# Side-chain substitutions in a minibinder designed against an S9 family peptidase

The binder covered a patch of strands and adjoining loops on an S9 family peptidase from Streptomycetaceae, where aromatic and aliphatic side chains lay among charged ones. Nothing was assayed: all structures and effects on binding were predicted by a model.

Target sequence: MESPSTGAEHEAPTTRYAITADGAYAARLALDGESWFPERWTLDGPEPYAVPLPGGQPEEPGTEVHPMGDGRVLIHRLVERRHAFSLLYPTGPGTGELAVGAVECGSDTYVTLLPPAPGGERAYALAVCETSTAVWLVAGGAAGPERVAEVPGRCSGGVWLEPAGRMLALDRELAGRTKTVVVDLGRDGEVSPLLEIAPDSDDRLLLADPDSGLVVISSDAASPGQELLGWGVLGSTLPVRFPAALRLPDCTVTPFAIQPGQVLTPETCAVALRVDGPLGTWIATWHPTDPRLRHLPAPEGWLPSSGLWTPEGVLRLPCSTAQTPCGVAELTPPTATPPPAGAAKAEEPETPRPVPLQKAPLAKAAAG

Starting binder, 67 residues: RRDRRRAAERARRFLSSGRYKELAEILESLSDEELEELYEEFKEDEGASEDDIDFLYFMIQAARRRR

Backbone model:
């Protein structure tokens, strides 16, 4: 067994470490020699621990796993044209499996699990064709998989916009351009626009915090072929901003977590970012009110792009090393300075209401 | 000695300004002994925060692994 690299690896073999919205469980495919197997992490106790969930044979590397809020693990397997979904759970030394059902798709359809939905009771998948995308409920329904929405265009991504799991934002490619739309799962999958910076730009919603409405986005509107990071607040009349602090020469900066629970001051929410630079991969933290990124060493064995904030501002980072195969490192960066007195009060949504983000005037904006 | 202090000053400037390619070039050009001396000089700099010192140490170790 070889030690995992210490924060320097850019492209780890297992990049699909998923964590429930409340942070209580995670799941991944883990590797033992050349054999992949599902593994559930339990994160909400005094010490994290992992439970292997092997089946009768090794999993294919493309198999997807997804933690449920009750501690079971949803598994998505492809056998020929059949996308099978099951819930896995421990049964002492073995693994129990409750079949949910399957979806059969044509050869031109790509099926993938969406990020864990808030509440942890339901799970969804996208089935993506060249001209349309279906949203499937694949766990937590009354029967087998159900199609709950159909969206014109090729969708990707997936960001939950409010705590009930009703509003799903997807990045949609249509007519050669990518924009973000909202799918309202409470209104038969009604689609509405959310993010468009410029007609000719590719725009993506990367992260959203349902409590504060803070969003992090990317767009190439100002720099064709180069994505710039921006931020905004759902429901706000203020335009999306593209701060210079998030632009690092010779680095790729990828946001992966927003601090929850900051209802009144979205500008002070901490954002965690993965930085891939000339000497490897590390972590940065940032707040919208902060003129600079704060760079931090990545913990040994960090599973890159994984992690979550507690509401109190502790960044929890899943790590795996030979000596500690299931661990969590905690970083406590300094808290953001509150905005000066008289700063505009952020509008607080009472119900899920995705509002189209306003465009920023990128061509004339200062880098910031 | 003066060369080390200048390298430490340049390293701190590149670190604080986010110029990590230039920082990497400095770090990769130095021997293990020179890296240790750079780290100690940086630690004694009154302008360097504890976080900057920890991050520089991280970057030095990354540069050593690449050699």
């Amino acid at each position: 067994m070889e030690s995992p690299s210490t924060g320097a690896e850019h492209e780890a073999p297992t990049t699909r470490y998923a964590i429930t919205a409340d942070g209580a469980y995670a799941a991944r495919l883990a590797l033992d020699g050349e054999s992949w197997f599902p593994e559930r992490w339990t994160l909400d106790g005094p010490e994290p621990y992992a439970v292997p969930l092997p089946g009768g044979q090794p999993e294919e590397p493309g198999t997807e796993v997804h933690p449920m809020g009750d501690g079971r693990v949803l598994i998505h397997r492809l056998v020929e044209r059949r996308h099978a979904f099951s819930l896995l759970y421990p049964t002492g030394p073995g693994t129990g499996e409750l079949a949910v059902g399957a979806v059969e798709c044509g050869s031109d359809t790509y099926v993938t699990l969406l990020p864990p939905a808030p509440g942890g009771e339901r799970a969804y998948a996208l089935a993506v064709c060249e001209t349309s995308t279906a949203v499937w409920l694949v766990a937590g329904g009354a029967a087998g998989p159900e199609r709950v929405a159909e969206v014109p265009g090729r969708c990707s991504g997936g960001v939950w916009l409010e705590p009930a799991g009703r509003m799903l934002a997807l990045d949609r490619e249509l007519a050669g351009r990518t924009k973000t739309v909202v799918v309202d799962l409470g209104r038969d999958g009604e689609v509405s626009p959310l993010l468009e910076i410029a007609p000719d730009s590719d725009d993506r919603l990367l992260l959203a915090d349902p409590d504060s409405g803070l969003v992090v986005i990317s767009s190439d509107a100002a720099s064709p072929g180069q994505e710039l990071l921006g931020w905004g607040v759902l429901g706000s009349t203020l335009p999306v901003r593209f701060p210079a602090a998030l632009r690092l020469p010779d680095c790729t900066v990828t946001p992966f977590a927003i601090q929850p629970g900051q209802v009144l001051t979205p500008e002070t929410c901490a954002v965690a970012l993965r930085v891939d630079g000339p000497l490897g991969t590390w972590i940065a933290t940032w707040h919208p009110t902060d003129p600079r990124l704060r760079h931090l060493p990545a913990p040994e064995g960090w599973l890159p792009s994984s992690g979550l904030w507690t509401p109190e501002g502790v960044l929890r980072l899943p790590c795996s090393t030979a000596q500690t195969p299931c661990g969590v490192a905690e970083l406590t960066p300094p808290t953001a300075t509150p905005p000066p007195a008289g700063a505009a009060k952020a509008e607080e949504p009472e119900t899920p209401r995705p509002v189209p983000l306003q465009k920023a005037p990128l061509a004339k904006a200062a880098a910031g | 000695r003066r060369d080390r202090r200048r390298a430490a000053e340049r390293a701190r400037r590149f670190l604080s300004s986010g110029r990590y390619k230039e920082l990497a070039e400095i770090l990769e050009s130095l021997s293990d002994e020179e890296l240790e001396e750079l780290y100690e000089e940086f630690k004694e700099d009154e302008g360097a925060s504890e976080d900057d010192i920890d991050f520089l140490y991280f970057m030095i170790q990354a540069a050593r692994r690449r050699r």

Target residues discussed below are numbered 248 or higher; all lower numbers belong to the binder. Initially, binder helices 2 and 4 rested mainly on the target's Leu279, Trp282 and His295. Each mutant was compared with the parent sequence, the best design up to that point.

## 1. Mutant E9D

According to the prediction, E9D made the binder no better or worse at holding the target. Neither Glu9 nor the shorter, equally charged Asp made steady target contact from helix 1. The parent sequence was retained.

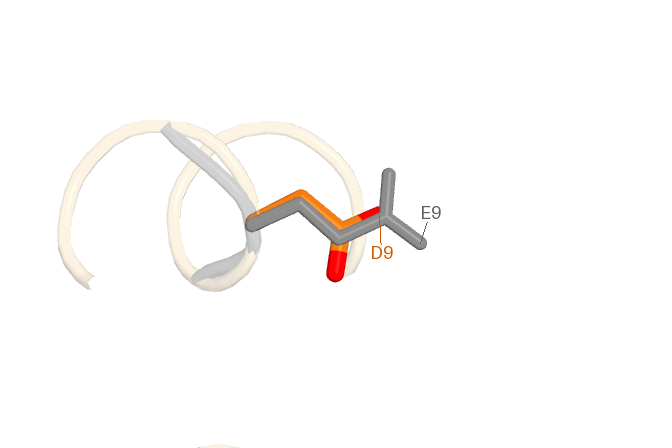
E9D, with the old binder superposed on the new pose and no target residue near enough to draw; close-ups show old side chains in gray, new ones in orange and target residues in blue. Each close-up shows one of several predicted models, with close polar atoms joined by dashes; the description keeps to bonds found in a majority of the models.

## 2. Mutant E40Q

The E40Q mutant was predicted to bind neither more strongly nor more weakly than the parent sequence. The substitution removed a charge from helix 3, where neither side chain steadily touched the target. Glu40 was kept.

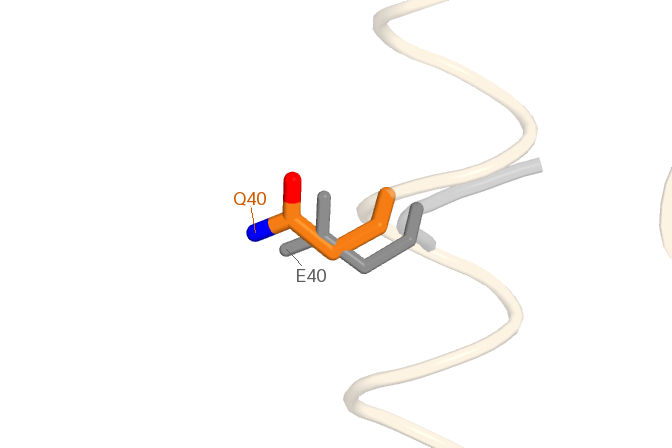
E40Q, with no target residue near enough to draw.

## 3. Mutant F55Y

F55Y was a large predicted setback and was discarded. Phe55, in helix 4, had lain against the target's Trp282, His295 and Leu296, whereas the mutant could not be placed reliably. Tyrosine adds only a hydroxyl, which may have lacked room or a hydrogen-bonding partner.

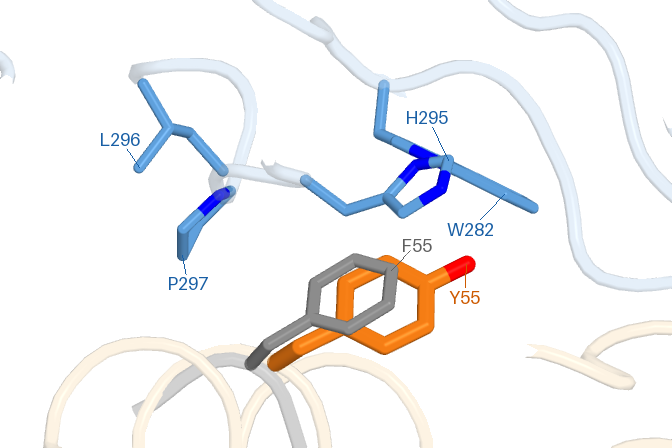
F55Y superposed on the earlier pose, with target Trp282, His295, Leu296 and Pro297.

## 4. Mutant Y20E

The Y20E mutant showed greatly reduced predicted binding, so Tyr20 stayed. From helix 2, the tyrosine had packed against the target's Trp282 and His295 and hydrogen-bonded to the latter. With glutamate, no dependable pose emerged, perhaps because a charged group could not replace the ring on this aromatic surface.

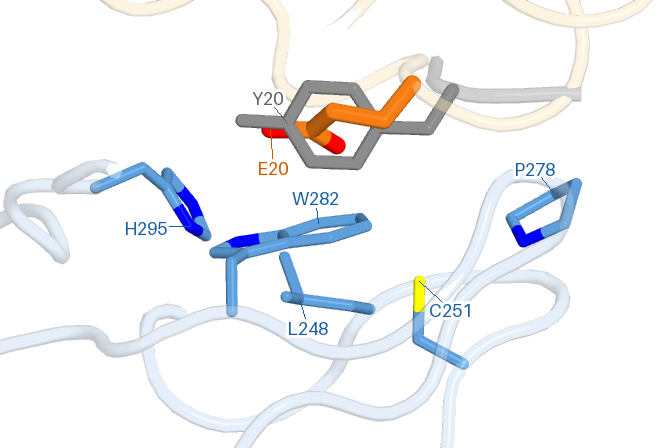
Y20E superposed on the earlier pose, with target Leu248, Cys251, Pro278, Trp282 and His295.

## 5. Mutant A63I

The modelled interface after A63I was plausibly less stable, and Ala63 was retained. Both side chains touched the target's Leu279 from helix 4. Although Lys21 gained a backbone hydrogen bond with Asp250, Met59 left Trp282, and Arg66 lost both Leu279 and its hydrogen bond to the Pro278 backbone. The branched isoleucine may have held the helix away from the target.

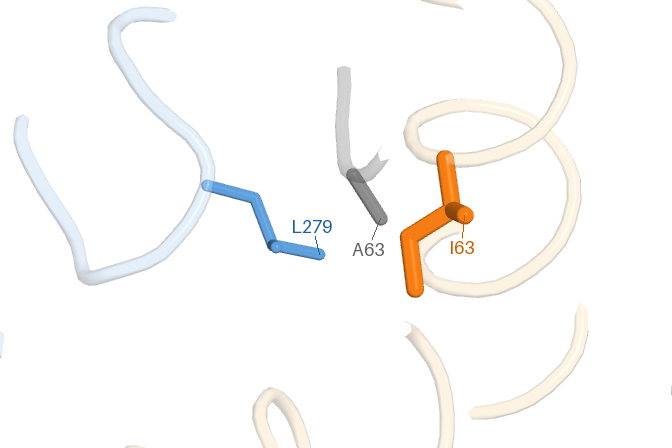
A63I with target Leu279.

## 6. Mutant M59Q

The predicted affinity conferred by M59Q exceeded that of the parent sequence, which this mutant replaced. Met59, in helix 4, had touched the target's Leu279 and Trp282; the similarly sized but polar glutamine touched only Leu279. Tyr20 and Leu23 gained contact with Leu279, and Lys21 with Pro278, while packing was lost between Tyr20 and His295, Glu28 and Leu279, and Phe55 and Leu296. This mixed exchange did not clearly explain the gain.

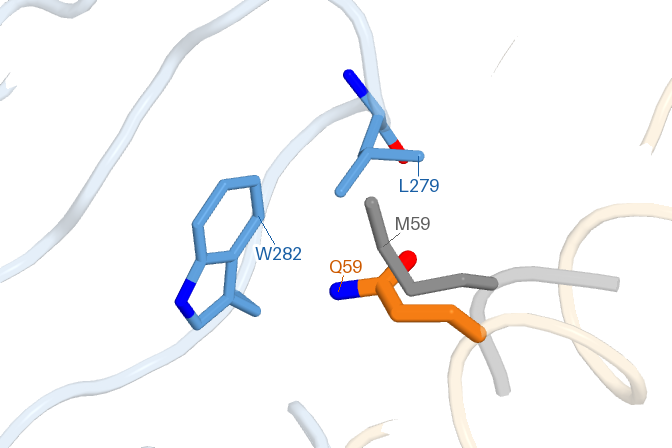
M59Q with target Leu279 and Trp282.

## 7. Mutant F55A

According to the prediction, F55A made the binder far worse at holding the target, and it was dropped. Phe55 had rested on the target's Trp282 and His295, but alanine made no lasting contact. Helix 2 also rearranged its contacts, gaining backbone hydrogen bonds with Asp250. These evidently could not compensate for the missing ring.

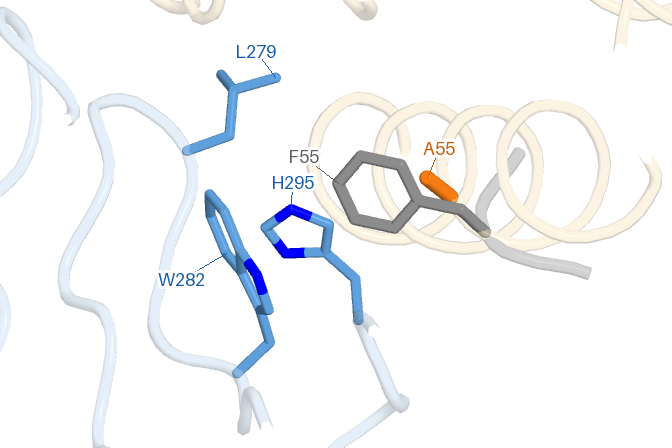
F55A with target Leu279, Trp282 and His295.

## 8. Mutant L15I

The L15I mutant was predicted to be the stronger binder and became the parent sequence. Neither isomer made steady target contact from helix 1, although Phe55 newly reached the target's Leu279. Altered packing within the binder may have been responsible, but the contacts left the cause open.

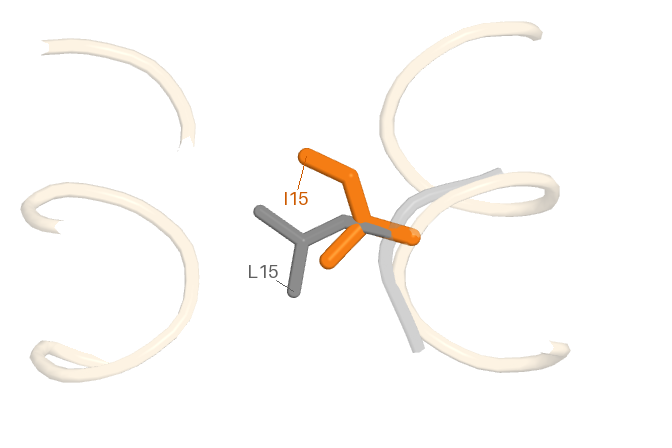
L15I, with no target residue near enough to draw.

## 9. Mutant F58L

F58L was a severe predicted setback and was not kept. Like Phe58 in helix 4, leucine touched the target's Trp282, His295, Leu296 and Pro297. However, Tyr20 lost Leu279, Trp282 and its hydrogen bond to His295, moving toward Pro278 and Asp250. The broad, flat ring probably supported a fit that a smaller side chain could not.

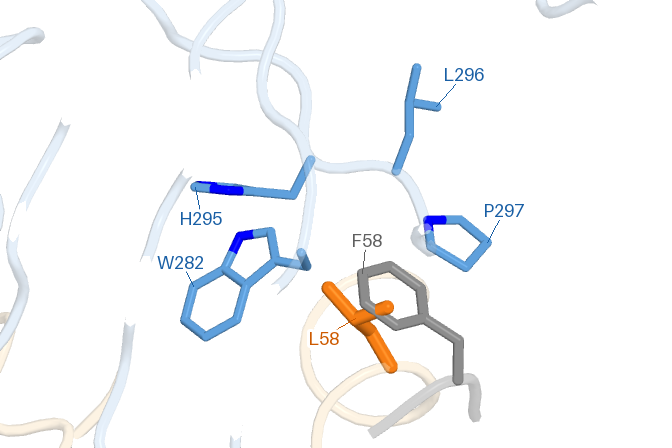
F58L with target Trp282, His295, Leu296 and Pro297.

## 10. Mutant K21Y

The K21Y mutant showed reduced predicted binding, so Lys21 remained in helix 2. Tyrosine preserved the contacts with the target's Asp250 and Pro278 and added a backbone hydrogen bond with Asp250. However, Tyr20 lost its hydrogen bond to His295, Ala24 left Leu279, and Glu22 approached the like-charged Asp250. Lysine's positive charge may have better suited this acidic spot.

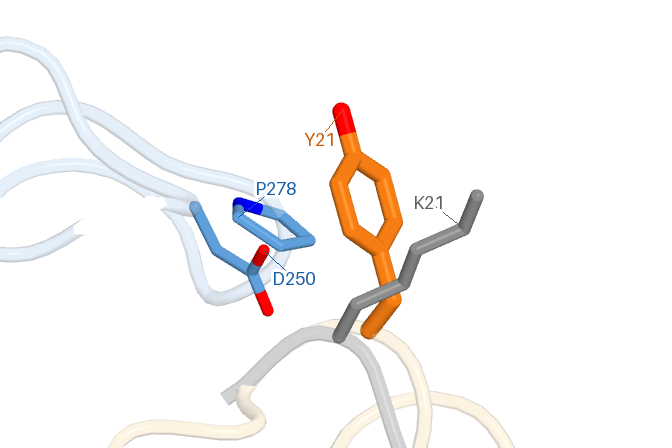
K21Y with target Asp250 and Pro278.

## 11. Mutant F55Q

The modelled interface after F55Q was plausibly much less stable, and the substitution was rejected. Phe55 had contacted the target's Leu279, Trp282 and His295; with glutamine, the binder's placement became uncertain. Together with the tyrosine and alanine mutants, this suggested a need for a large, wholly nonpolar side chain.

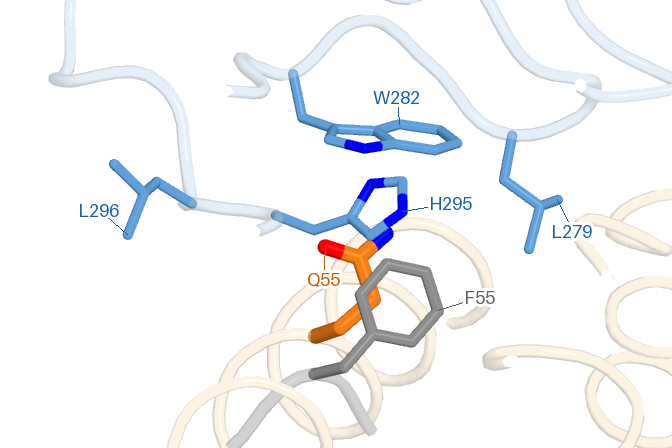
F55Q superposed on the earlier pose, with target Leu279, Trp282, His295 and Leu296.

## 12. Mutant A62L

The predicted affinity conferred by A62L surpassed that of the parent sequence, and the substitution was carried forward. Ala62, in helix 4, no longer made steady target contact, whereas leucine reached Leu279 and Gly280, probably filling a gap. Meanwhile, Tyr20 and Lys21 gained backbone hydrogen bonds with Asp250, Tyr20 exchanged Leu279 for Pro278, Lys21 left Pro278, and Leu23 left Leu279.

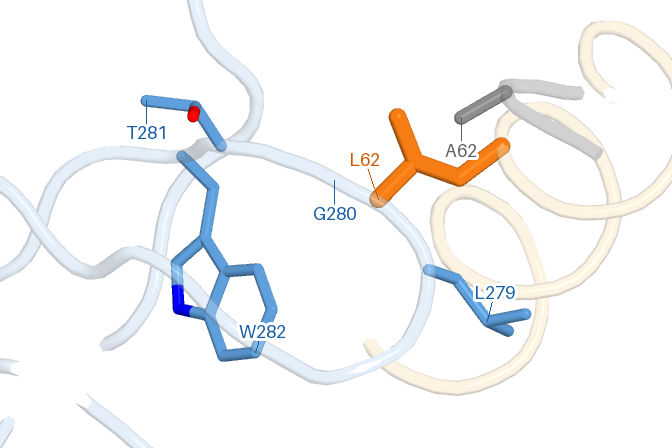
A62L with target Leu279, Gly280, Thr281 and Trp282.

## 13. Mutant F58G

According to the prediction, F58G left the binder far less able to hold the target, and Phe58 was retained. Glycine only grazed the target's Pro297, giving up Trp282, His295 and Leu296, and the backbone hydrogen bonds with Asp250 disappeared. As with leucine, loss of the ring was the likely cause, possibly compounded by glycine's tendency to destabilize helices.

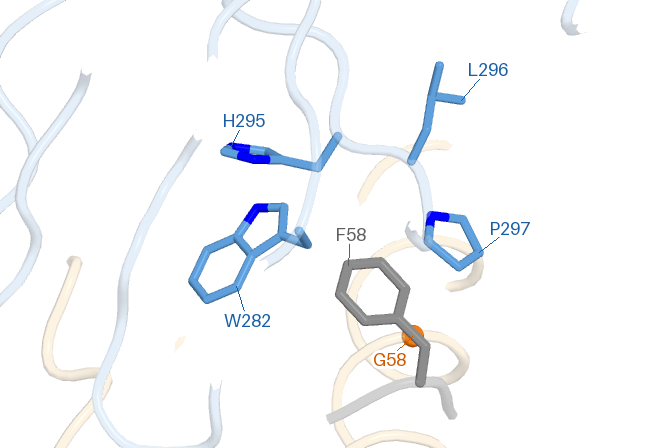
F58G with target Trp282, His295, Leu296 and Pro297.

## 14. Mutant E41A

The E41A mutant was predicted to bind about as well as the parent sequence and was not adopted. Neither glutamate nor alanine engaged the target steadily from helix 3, consistent with the neutral result.

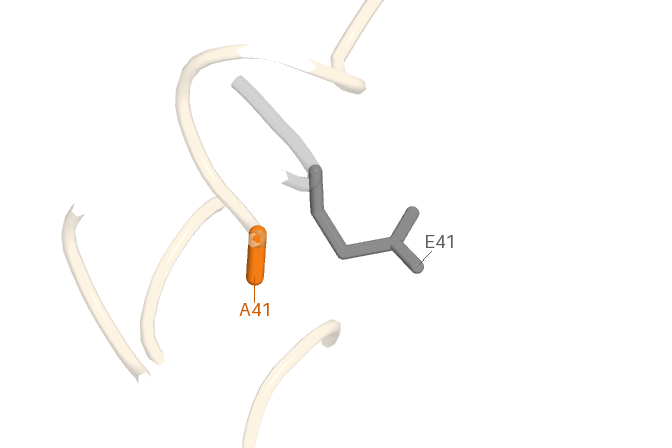
E41A, with no target residue near enough to draw.

## The resulting design and the target's preferences

The best design combined L15I, M59Q and A62L. Its interface was confidently modelled, and its predicted binding far exceeded that of the starting binder.

Final sequence: RRDRRRAAERARRFISSGRYKELAEILESLSDEELEELYEEFKEDEGASEDDIDFLYFQIQLARRRR

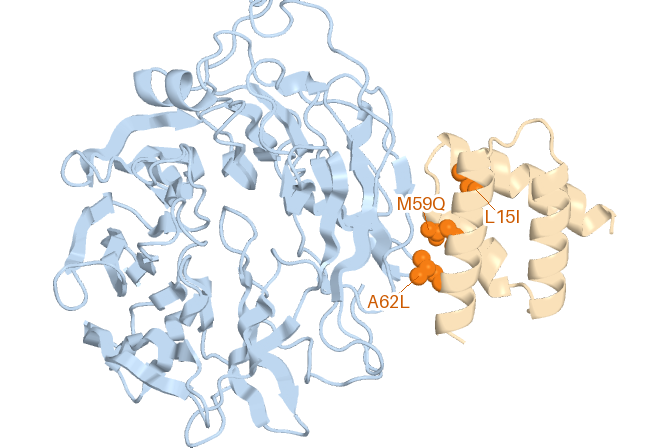
The final complex, with the target in pale blue, the binder in pale orange and side chains differing from the start as orange spheres.

The predictions favored aromatic binder residues around the target's Trp282 and His295: phenylalanine at 55 and 58, and tyrosine at 20, which also hydrogen-bonded to His295. Around the target's Leu279, they favored leucine at 62 but the small alanine at 63, with Arg66 bonding to the Pro278 backbone. Lysine was preferred to tyrosine at 21, beside the target's Asp250. Gln59, which finally lay against Trp282, and Ile15 helped for less evident reasons, while the substitutions at 9, 40 and 41 mattered little.

The changes to avoid, according to the predictions, were shrinking either phenylalanine, adding polarity at 55, placing an acid at 20 and adding branched bulk at 63.